Designing a minibinder for a bacterial Uma2 family endonuclease

Target, a bacterial Uma2 family endonuclease: MTQLIRLLDPFVRGHGLGEIFPGPIDILFGEGDYLEPDLVFVSAGDAHLVTDRGVEGPPDLIVEIVSPSTAARDRGLKRDRYRLFGVPEYWVVDPHASSVEVWHFADGADACQAFASEETLQWRPRPDGPALAIDVAELVGGR

Starting binder: SDFDYLIRHYERNPFSLRIIRFLIRRLAALRNPSREERRKFNLYRAVYEYFRRAYGDEFMRRYIR

All structures and binding effects described here are computed, not measured.

1. What happens when the binder takes R to H at position 18, L to V at 23 and Y to K at 44? Result: The mutant is predicted to weaken binding, and the starting design remains the parent. In the parent, R18 forms a salt bridge with target D9, L23 rests on target V50, T51 and D52, and Y44 hydrogen-bonds to D52. The mutant cannot be placed reliably, so which of these it loses is unknown.

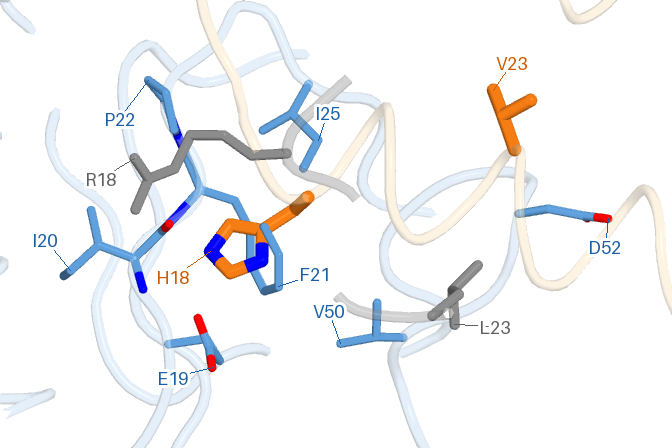
R to H at 18 and L to V at 23, overlaid on the parent's pose near target F21, P22 and V50, with old side chains gray, new ones orange and target residues blue. In every panel, a dashed line is a polar contact in that particular model; the description keeps to bonds found in a majority of the models.

2. How does the binder respond to Y to L at position 10 and I to F at 19? Result: Computed binding goes down. Leucine cannot make Y10's hydrogen bond to the backbone of target D52, and phenylalanine may be too bulky where I19 meets target F21 and I25. With no dependable pose, both explanations are tentative.

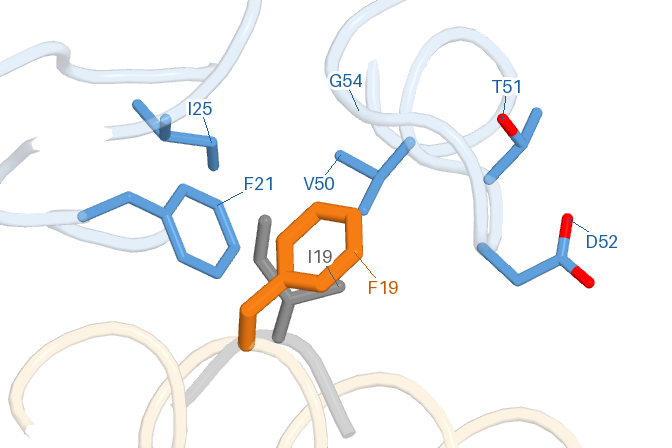
I to F at 19, with target F21, I25 and V50.

3. What about F to K at position 22 and R to I at 26? Result: The pair is predicted to be deleterious. The parent's F22 lies against target E19, F21 and V50, while R26 hydrogen-bonds to the backbone of target A47 and V50. The swaps remove a packing ring and a hydrogen-bond donor, though the mutant's placement is too uncertain to show the consequences.

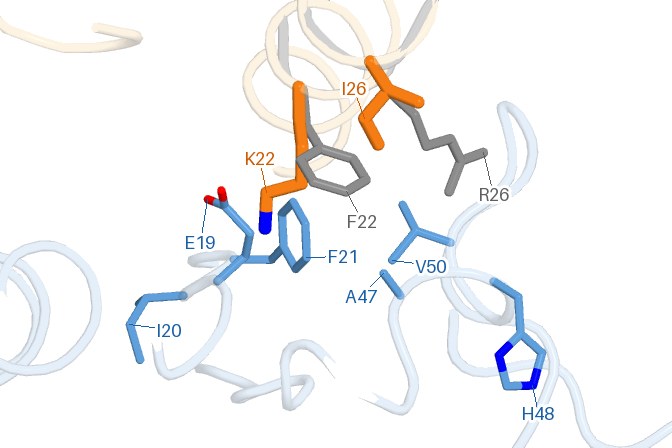
F to K at 22 and R to I at 26, overlaid on the parent's pose near target F21, A47 and V50.

4. In the first helix, what do Y to R at position 5 and E to G at 11 do? Result: They are expected to enhance affinity greatly, and this mutant becomes the parent. Y5 only grazed target R53, and R5 now brushes target D52. Position 11 has no lasting contact either way, while binder R18 gains packing on target F21. A positive charge near the acidic D52 plausibly helps, but the two swaps share the credit.

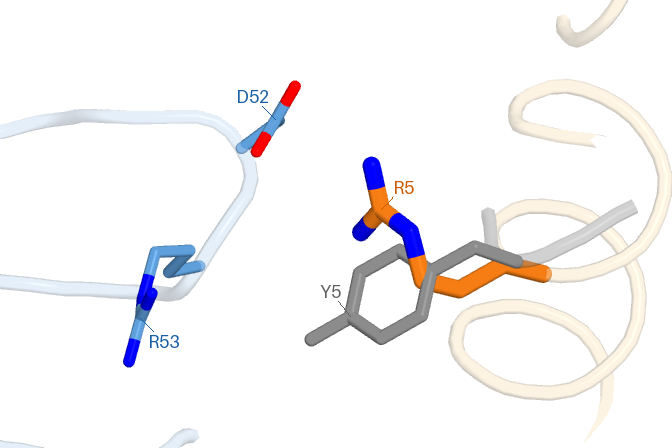
Y to R at 5, with target D52 and R53.

5. What follows from F to V at position 15, R to V at 18 and R to F at 26? Result: The calculation strongly disfavors them and gives no reliable pose. Valine is smaller than F15, which covers target I5 and P22 in the parent. The other new side chains can supply neither R18's salt bridge nor R26's backbone hydrogen bonds, so several losses may add up.

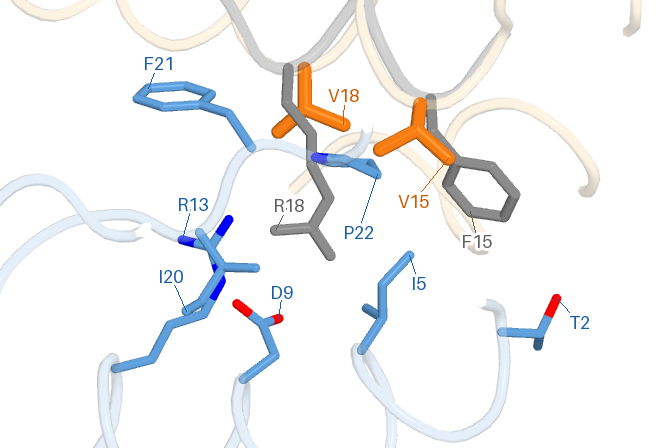
F to V at 15 and R to V at 18, overlaid on the parent's pose near target I5, D9 and P22.

6. How do R to Y at position 5 and F to R at 15 fare? Result: Computed binding drops sharply. Y5 again skims target R53 instead of D52. R15 exchanges packing on target I5 and P22 for glancing contact with M1, T2 and P22, and binder R18 stops packing on target F21. This mutant alone cannot tell us which swap is responsible.

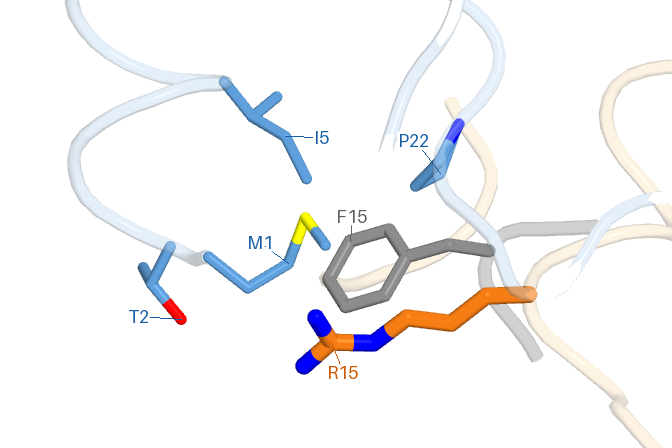
F to R at 15, with target M1, T2, I5 and P22.

7. What is the effect of L to D at position 6 and L to H at 23? Result: The swaps are predicted to weaken binding severely. Both of the parent's leucines press against target D52. Aspartate would put a like charge beside it, and histidine is a more polar partner for target V50. These are inferences, since the mutant's pose is unresolved.

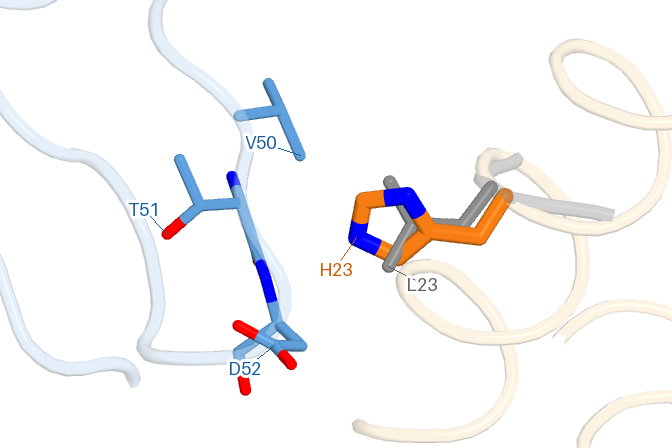
L to H at 23, with target V50, T51 and D52.

8. What comes of F to L at position 15, F to I at 22 and R to H at 65? Result: This combination is expected to reduce affinity considerably. L15 keeps target P22 but loses I5, and I22 keeps the partners F22 had. Binder R18 loses its packing on target P22, as does binder L23 on target V50. New polar links form, from the binder's H65 backbone to target R13, binder N13 to the target's P22 backbone, and binder R21 to target E19. They apparently do not offset the looser packing.

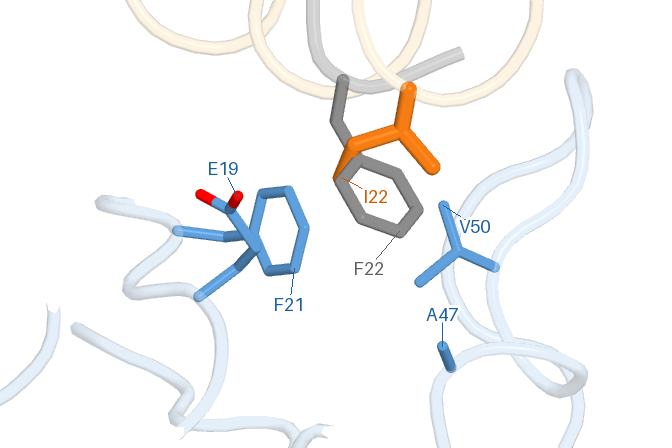
F to I at 22, with target E19, F21 and V50.

9. What if the binder carries R to Y at position 18 and A to R at 54? Result: The calculation disfavors the pair. Y18 still packs on target F21 and P22, and sheds R18's like-charge approach to target R13, but it gives up the salt bridge to target D9. Since position 54 makes no steady contact, that bridge is the likelier cause.

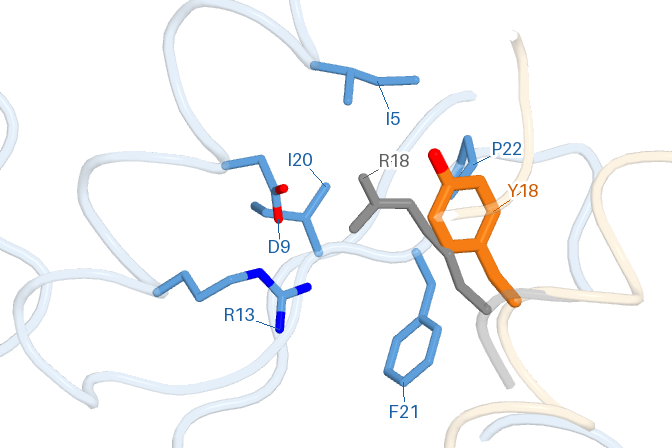
R to Y at 18, with target D9, R13, F21 and P22.

10. How do S to E at position 1, L to F at 6 and Y to F at 48 compare with the parent? Result: Together they are predicted to be deleterious. F6 packs on target D52 as L6 did, and the other two positions stay clear of the target. The contacts do not explain the decline.

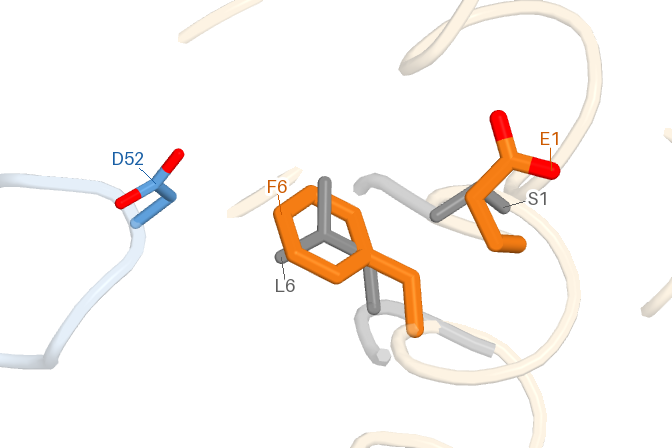
L to F at 6 and S to E at 1, with target D52.

11. What do I to M at position 19 and Y to M at 44 bring? Result: Computed binding falls steeply, and no trustworthy pose emerges. The parent's branched I19 nestles among target F21, I25 and V50, where flexible methionine may fit less snugly. M44 also lacks the hydroxyl that Y44 offers target D52.

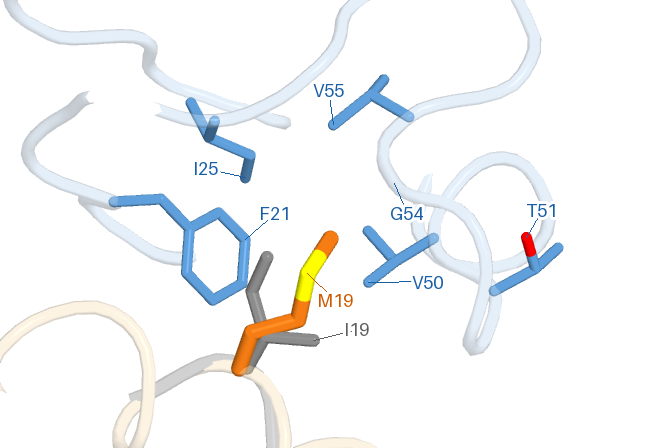
I to M at 19, with target F21, I25 and V50.

12. What does P to I at position 14 do by itself? Result: It is predicted to be beneficial and is carried into the new parent. Neither residue makes steady contact with the target, so the contacts give no explanation. Replacing proline may adjust the start of the binder's second helix, which carries much of the interface.

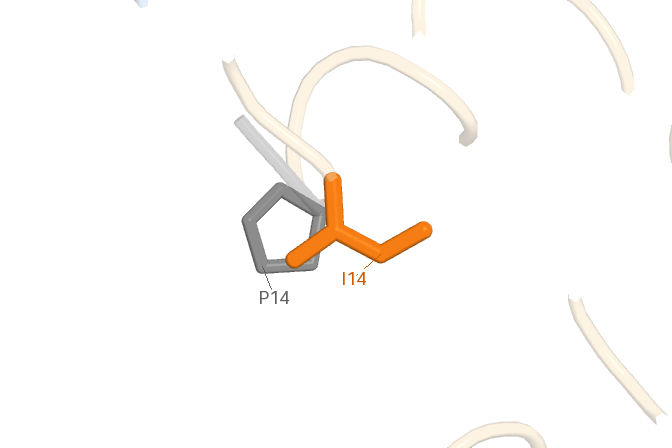
P to I at 14, with no target residue close enough to draw.

13. What about F to R at position 15, R to Y at 21 and I to V at 64? Result: The calculation favors this mutant, which becomes the parent. R15 only brushes target T2 and P22, where F15 packed on P22, and binder N13 loses its hydrogen bond to the backbone of target G23. Positions 21 and 64 make no lasting contact, so the gain is unexplained. R15 is evidently tolerated here, which points toward position 5 as the problem in mutant 6.

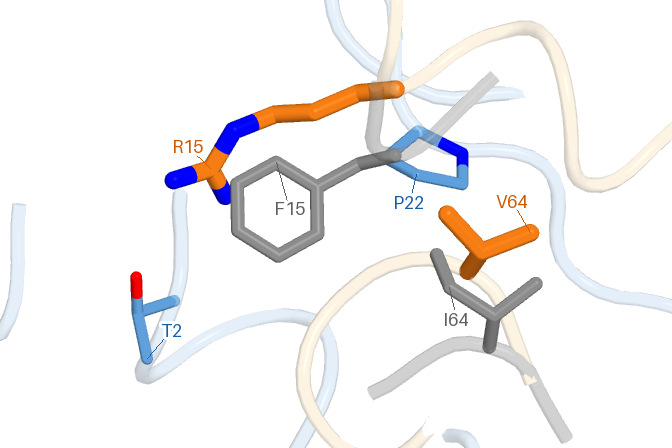
F to R at 15 and I to V at 64, with target T2 and P22.

14. How does R to Y at position 5 fare alone? Result: It is expected to reduce affinity sharply. In the current parent, R5 forms a salt bridge with target D52. Y5 holds no steady contact, and the binder shifts on the target. This single swap isolates the value of arginine here, probably through its charge.

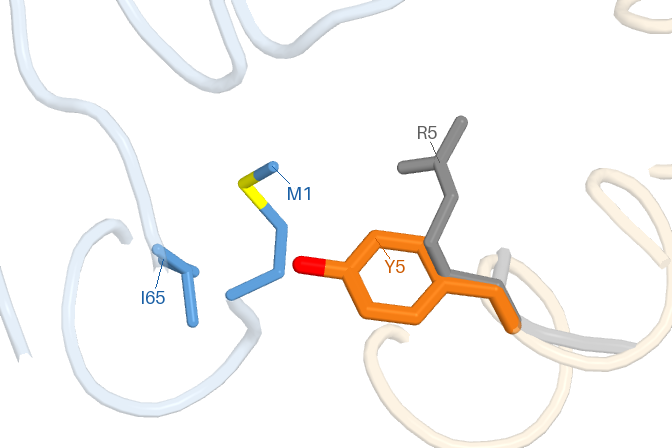
R to Y at 5, with the parent overlaid on the new pose near target M1 and I65.

15. What happens with R to F at position 5 and L to F at 6? Result: The pair is predicted to be strongly deleterious. F6 preserves packing on target D52, but F5 loses the salt bridge, probably the main cost. The hydrogen bond to the backbone of target P24 also passes from binder N13 to binder S16.

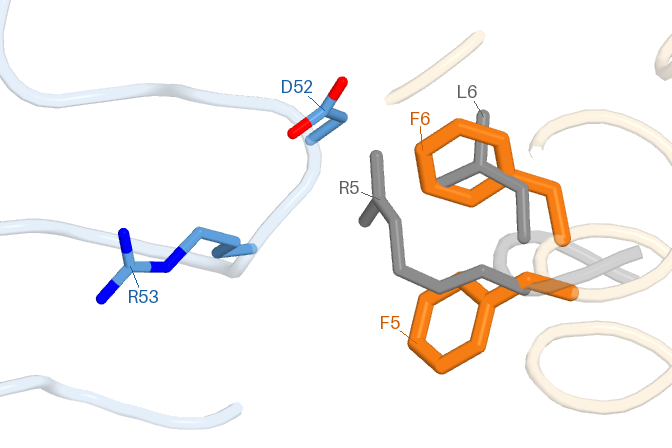
R to F at 5 and L to F at 6, with target D52 and R53.

16. What does Y to M at position 44 do on its own? Result: Computed binding goes down markedly. M44 still packs on target D52 but cannot hydrogen-bond to it as Y44 does. Packing alone seems insufficient beside this carboxylate.

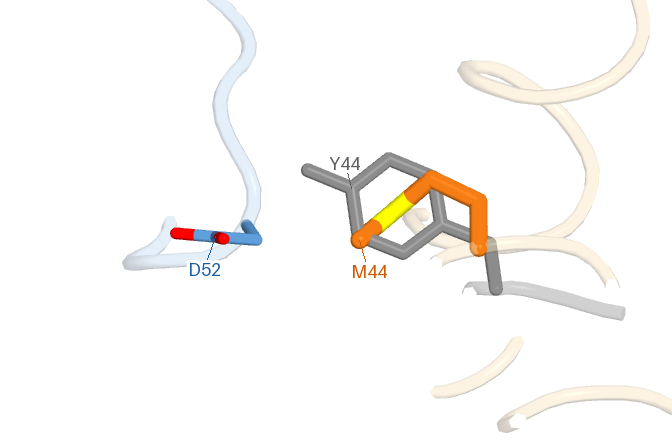
Y to M at 44, with target D52.

The best design is mutant 13, which is predicted to bind far better than the start through a confidently modelled interface. It carries Y to R at 5, E to G at 11, P to I at 14, F to R at 15, R to Y at 21 and I to V at 64.

Final binder: SDFDRLIRHYGRNIRSLRIIYFLIRRLAALRNPSREERRKFNLYRAVYEYFRRAYGDEFMRRYVR

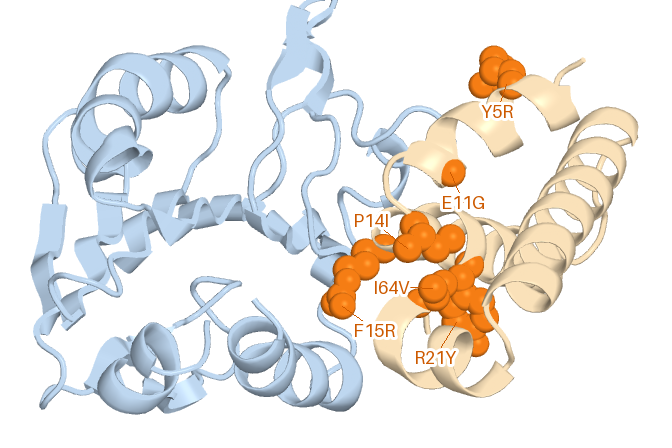
The final complex, with the target pale blue, the binder pale orange and the side chains that differ from the start as orange spheres.

The predictions favor a binder that surrounds target D52, with a positive arginine at position 5, a hydrogen-bonding tyrosine at 44, leucines packing at 6 and 23, and Y10 reaching the backbone. Single swaps support R5 and Y44 most directly, along with isoleucine over proline at 14, which makes no steady contact.

Evidence for the rest comes from combined swaps. The calculations favor nonpolar I19, F22 and L23 over the target patch around F21, I25 and V50, with R18 pairing with target D9 and R26 bonding to the backbone of target A47. Position 15 need not be aromatic. They argue against uncharged rings at 5, losing the hydroxyl at 44, an acid at 6, and reshaping the nonpolar patch or making it polar.